Scientist: A phenylalanine on one of the target's helices marks this site. The target is a bacterial carrier domain-containing protein, and the binder is a 76-residue minibinder.

The target sequence is MQSKAIIGKYLEDTFLFDFDDTITADTDLFKAGVIDSFGYVRMMKFLEQQFGVEISAEDILTNILVSLTSIDEFVATKIAAVSA

The starting binder is MTIAEKLDLAFENGDTEGAAALLISYIADFRAAGGHSDAERADALDVIAIYTKKMREAVEREEKAKRFYKLHGLHN

Predicted structure:
């Protein structure tokens, strides 16, 4: 929904690519070479600031956030957990 | 060398990109191995917490320096 579009635009703008037939919402962006390791840290900071959530060491250990789909699902889970 | 020693060395050498790659690889290997004791899991969480904090601080420091330069480097 809105969060997936926001995250997708951030990824395209920050890492200078466009989602297409080759790089899809399910593509592992780290393996594809789109996101480097430092960019992964910046992405986590963006998610925290944009959605008002906090990404813990446990979250990182259990969730390797490498595709738009997996990132969006994680964010939805964190927003629900903050409400609890 | 332990993962903590490798990460410390990478940060000492100014290789923050290498440090991040090491950390992500460590997490992937930890998850793939499975069957960890409580102590092993606690140690992994400590490593992640310490070094992601260092990475976030490095990113924030770089961003603050850019903003400071932009604000003050254009004024004499």
């Amino acid at each position: 929904m809105q969060s997936k579009a926001i995250i997708g635009k951030y990824l395209e703008d920050t890492f200078l690519f466009d989602f297409d037939d080759t790089i899809t919402a399910d593509t592992d962006l780290f393996k594809a070479g789109v996101i480097d390791s430092f960019g992964y840290v910046r992405m986590m900071k963006f998610l925290e600031q944009q959605f008002g959530v906090e990404i813990s060491a446990e979250d990182i250990l259990t969730n390797i956030l490498v595709s738009l789909t997996s990132i969006d699902e994680f964010v939805a889970t964190k927003i629900a957990a903050v409400s609890a | 060398m332990t993962i903590a020693e490798k990460l410390d060395l990478a940060f000492e050498n100014g290789d923050t990109e290498g440090a991040a790659a090491l950390l992500i690889s460590y997490i992937a290997d930890f998850r793939a191995a499975g069957g960890h004791s409580d102590a092993e899991r606690a140690d992994a969480l400590d490593v992640i917490a310490i070094y992601t904090k260092k990475m976030r601080e490095a990113v924030e420091r770089e961003e603050k320096a850019k903003r400071f330069y932009k604000l003050h480097g254009l004024h004499n």

Colleague: That is the target's F38. The structures and binding changes here are all computed, not measured, and reflect how a model rates each variant's interface. Each trial mutates the running best binder, initially the starting design.

Scientist: The binder's A21, on helix 2, grazes target S37. Is binding lost with A21T?

Colleague: No, it's predicted to be preserved. Threonine finds no steady contact. Ties leave the running best unchanged.

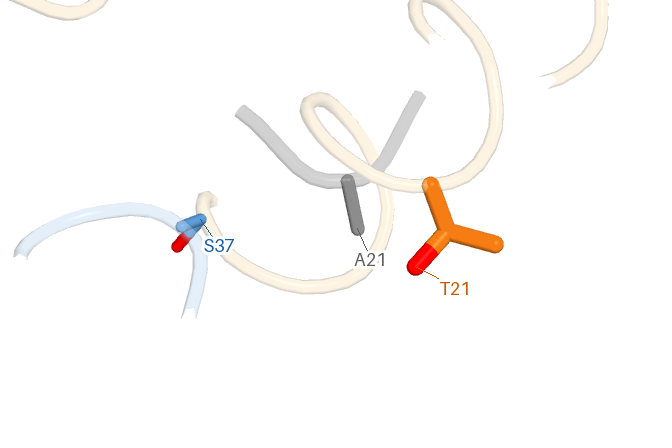
A21T is shown beside target S37, with the old side chain gray, the new one orange and target residues blue. These views use one predicted model apiece and draw its polar contacts as dashes; the discussion ignores those that don't recur across predictions.

Scientist: On binder helix 3, I48 rests against target A57, I60 and L61, while E60 has no steady partner. Is the variant with I48V and E60R worse at binding than the running best?

Colleague: No, it is predicted to be equivalent. Valine reaches the same residues, which may explain the tolerance, and R60 makes no lasting contact.

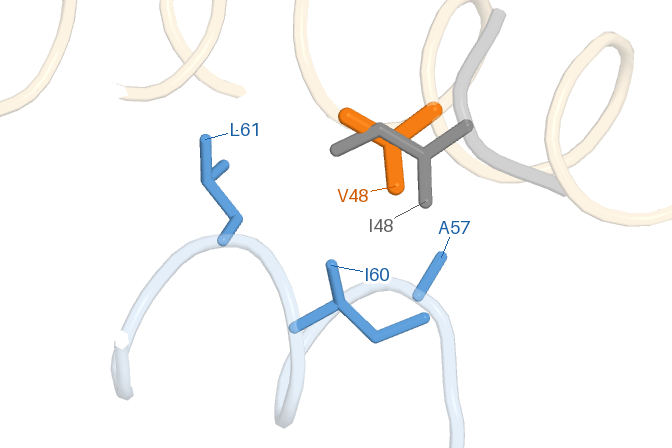
I48V is shown with target A57, I60 and L61.

Scientist: I27, on binder helix 2, touches target L61 and I64. Say what I27V does to the interaction.

Colleague: Nothing notable; the modelled interaction holds. Valine meets target I60 instead, apparently trading one hydrophobic surface for another.

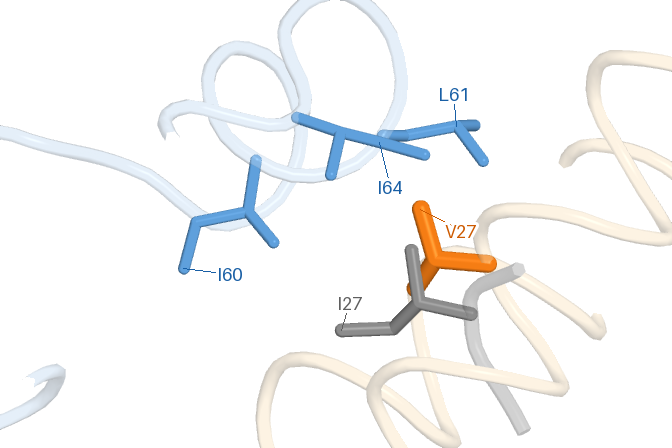
I27V is shown with target I60, L61 and I64.

Scientist: Back at the binder's A21, next to target S37, does A21G leave affinity intact?

Colleague: Yes, predicted affinity is intact. Glycine has no steady contact, so alanine's methyl probably adds little.

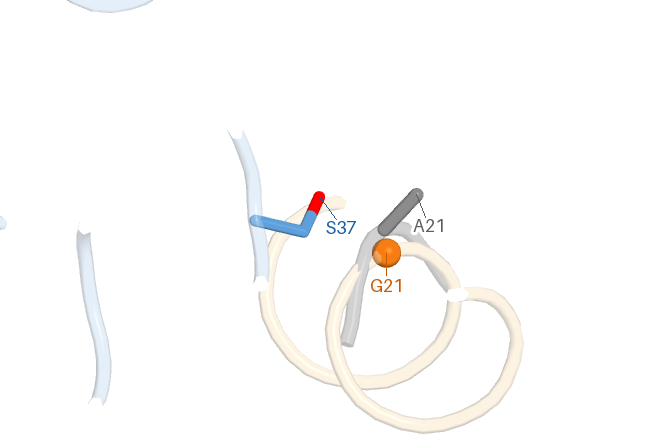
A21G is shown with target S37.

Scientist: Is binding preserved, improved or reduced following A21Q, at that same alanine?

Colleague: Preserved, in the prediction. Glutamine only brushes target F30 and S37. All three replacements suggest a peripheral position.

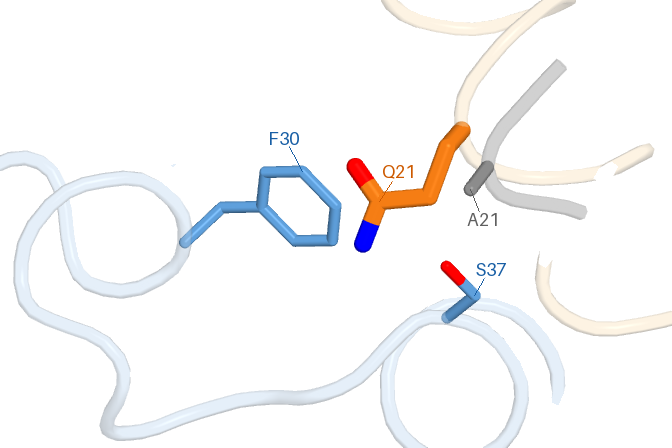
A21Q is shown with target F30 and S37.

Scientist: T16, on binder helix 2, touches target F38, and R56, on helix 3, forms a salt bridge with target E48. Predict the outcome of T16P with R56Y on complex formation.

Colleague: It is predicted to be strongly favoured, and this becomes the running best. Proline stays against F38, while tyrosine lies across target V41, M44, K45 and E48. Binder E17 and A20 now reach F38, E17 is no longer close to the target's acidic D36, and binder E60 pairs with K45. The ring may bury more nonpolar surface, and proline may settle the start of helix 2, but neither mutation can be credited alone.

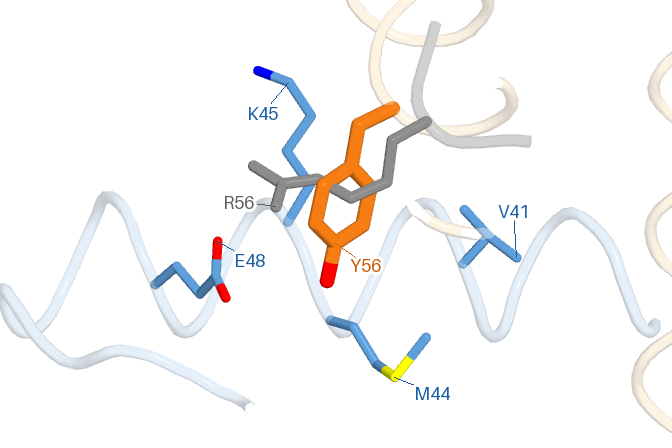
R56Y is shown with target V41, M44, K45 and E48.

Scientist: M55, on binder helix 3, now touches target V41. Is binding lost with M55L?

Colleague: No, the prediction is a gain, and L55 is carried forward. Leucine contacts both target F38 and V41, so its branched shape may fit this hydrophobic patch better. Farther off, binder R31 gains hydrogen bonds to the backbone of target I60 and N63 and loses the one to T62.

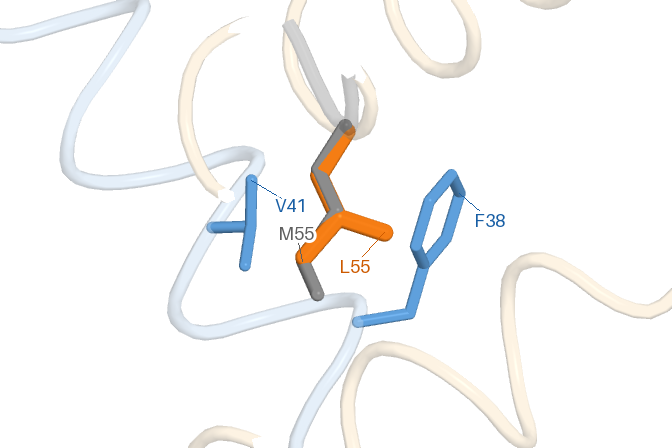
M55L is shown with target F38 and V41.

Scientist: On binder helix 3, L45 lies against target A57, E58 and L61, and E60 now just skims target K45. Is the variant with L45M and E60Q worse than the running best?

Colleague: No, its computed binding is equivalent, so neither is kept. Methionine loses L61 while binder R31 picks up packing there, perhaps compensating.

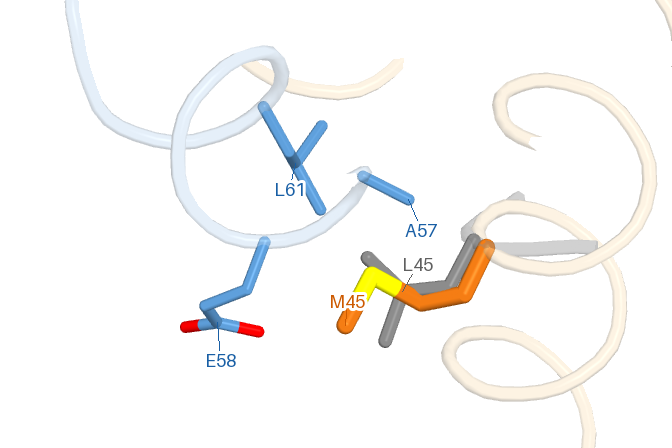
L45M is shown with target A57, E58 and L61.

Scientist: A49, on binder helix 3, hardly reaches target A57. Say what A49I does to the interaction.

Colleague: Nothing notable is predicted. Isoleucine does settle against A57, but the added contact seems to count for little.

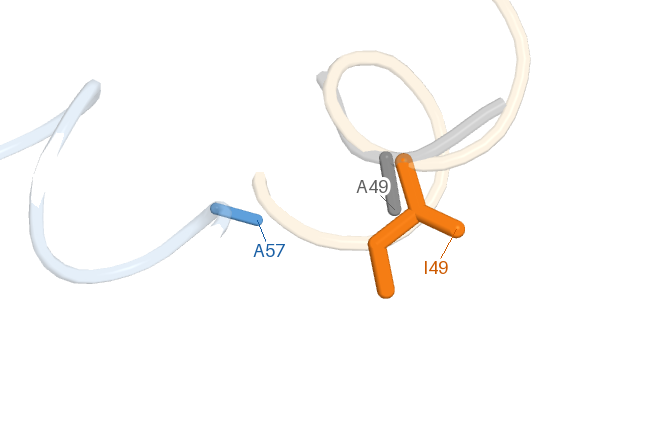
A49I is shown with target A57.

Scientist: N13, on binder helix 1, has no steady contact with the target. Does N13Q leave affinity intact?

Colleague: Yes, it is expected to be intact. Glutamine also stays out of the interface, which is the likely reason.

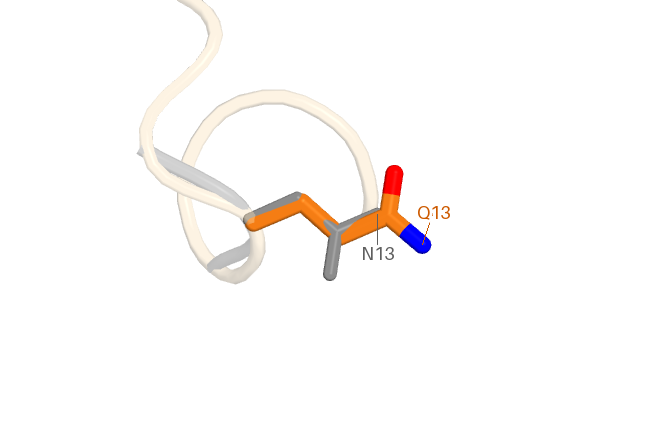
N13Q is shown with no target residue near enough to draw.

Scientist: I24, on binder helix 2, sits against target S37 and Y40. Is binding preserved, improved or reduced following I24M?

Colleague: It is modelled as preserved. Methionine keeps both contacts, suggesting that either hydrophobic shape serves.

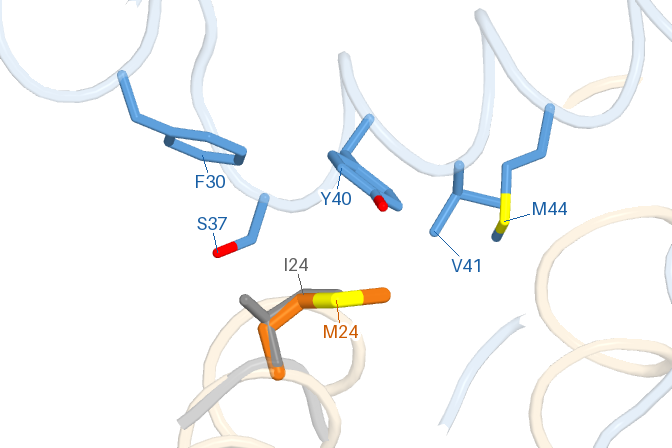
I24M is shown with target F30, S37, Y40, V41 and M44.

Scientist: R31, on binder helix 2, hydrogen-bonds to the backbone of target I60, L61 and N63 and touches I64. Binder I48 contacts target A57, I60 and L61. Predict the outcome of R31Y with I48L on complex formation.

Colleague: It is predicted to be strongly disfavoured, so the running best stands. Leucine keeps its predecessor's partners. Tyrosine touches target T62 and I64 but bonds only to the T62 backbone. Binder I27 also loses target L61, though binder A44 gains it. Arginine can donate to several carbonyls at a helix end, and losing that network is a plausible cause, but I48L may contribute.

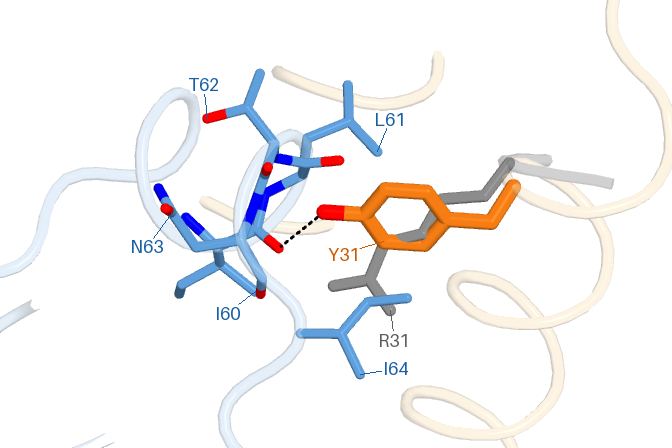
R31Y is shown with target I60, L61, T62, N63 and I64.

Scientist: T52, on binder helix 3, rests on target I60. Is binding lost with T52E?

Colleague: Yes, predicted binding declines, and threonine stays. Glutamate still touches I60 but sits near target E48, which probably repels it. Binder R31 also loses its bond to the I60 backbone.

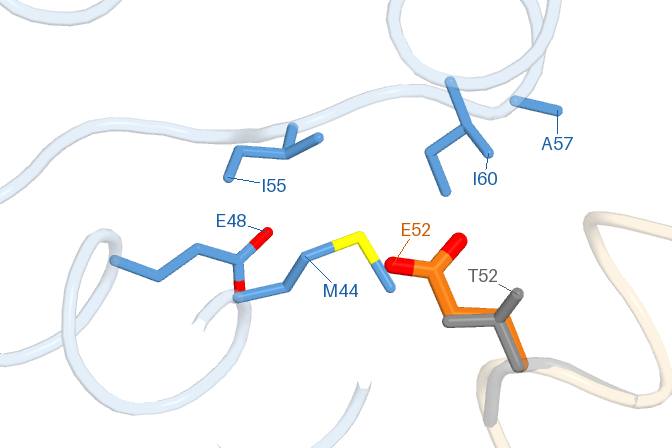
T52E is shown with target M44, E48, I55, A57 and I60.

Scientist: Binder E60 lightly touches target K45. Is the variant with E60Q alone worse at binding than the running best?

Colleague: No, it is computed to be equivalent. Glutamine's contact is just as slight, so the charge seems dispensable, consistent with the earlier variants at this position.

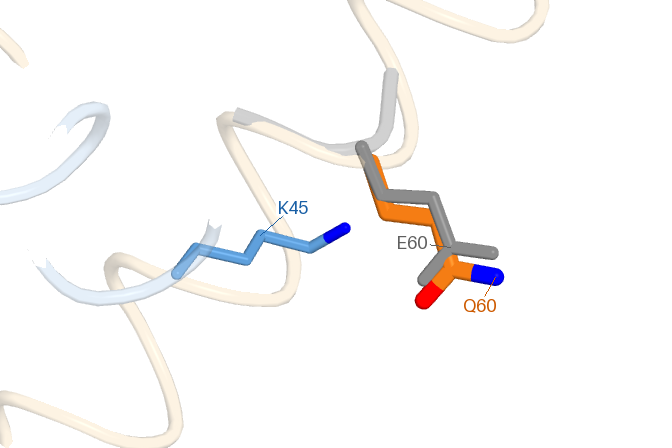
E60Q is shown with target K45.

Scientist: E17, on binder helix 2, leans on target F38. Say what E17R does to the interaction.

Colleague: It tightens the predicted interaction and joins the running best. Arginine keeps the F38 contact, and binder E62 now reaches that ring too. Fuller coverage of F38 may help, but R17 also sits near the like charge of target R42, so the contacts don't fully explain the gain.

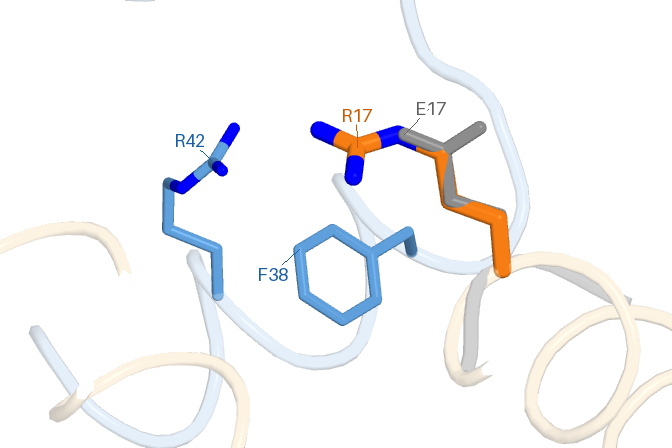
E17R is shown with target F38 and R42.

Scientist: Binder R31 still holds the backbone of target I60, L61 and N63, and E62, on binder helix 3, touches target F38 and forms a salt bridge with R42. Does R31E with E62D leave affinity intact?

Colleague: No, predicted affinity drops, and both are discarded. E31 touches L61 but makes none of the backbone bonds, as expected of a carboxylate facing carbonyls. The shorter D62 keeps F38 but loses the salt bridge. Either loss could be responsible.

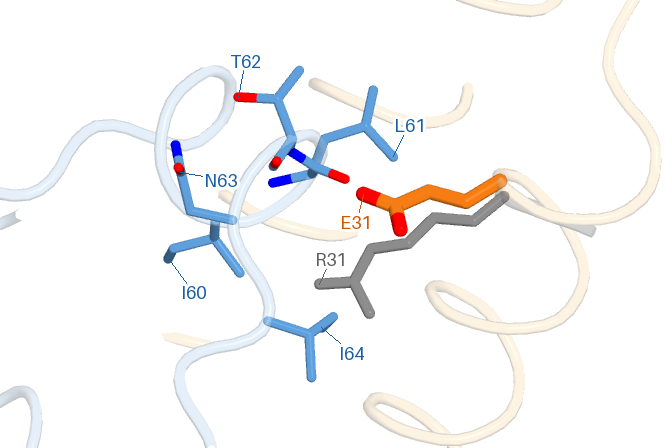
R31E is shown with target I60, L61, T62, N63 and I64.

Scientist: Which design ranks best overall?

Colleague: The one carrying T16P, E17R, M55L and R56Y. Its predicted binding is far better than the start's, and its interface is modelled with confidence.

Its sequence is MTIAEKLDLAFENGDPRGAAALLISYIADFRAAGGHSDAERADALDVIAIYTKKLYEAVEREEKAKRFYKLHGLHN

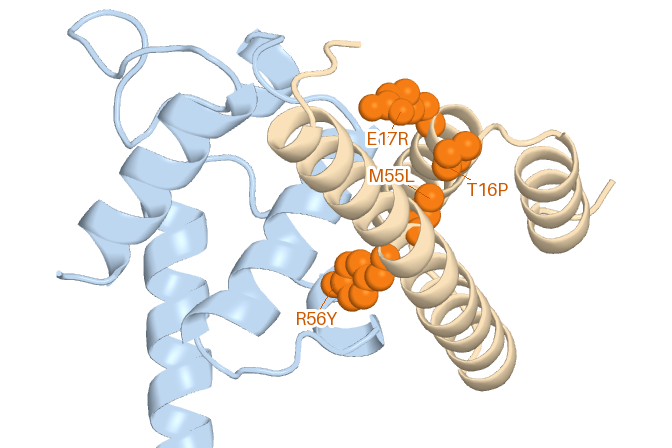
The final complex is shown with the target pale blue, the binder pale orange and side chains that differ from the start as orange spheres.

Scientist: So what does this target want from a binder?

Colleague: The predictions favour covering two hydrophobic patches with binder helices 2 and 3. Around target F38, V41 and M44, they favour leucine at binder position 55 and tyrosine at 56, the latter assessed together with proline at 16. Binder R17, A20, A58, V59 and E62 also surround F38, and a hydrophobic residue at 24 meets target Y40. The other patch, target A57, I60 and L61, takes the binder's nonpolar I27, F30, L45 and I48 and its neutral T52, with valine tolerated at 27 or 48.

Among polar contacts, the predictions favour arginine at binder position 31, donating hydrogen bonds to the target backbone. Salt bridges line the edges, from binder R41, E62 and E63 to target E58, R42 and K45 respectively. Binder positions 13, 21, 49 and 60 seem indifferent to the mutations tried. The predictions argue against glutamate at 52 and, less certainly because both trials include a second mutation, against replacing R31.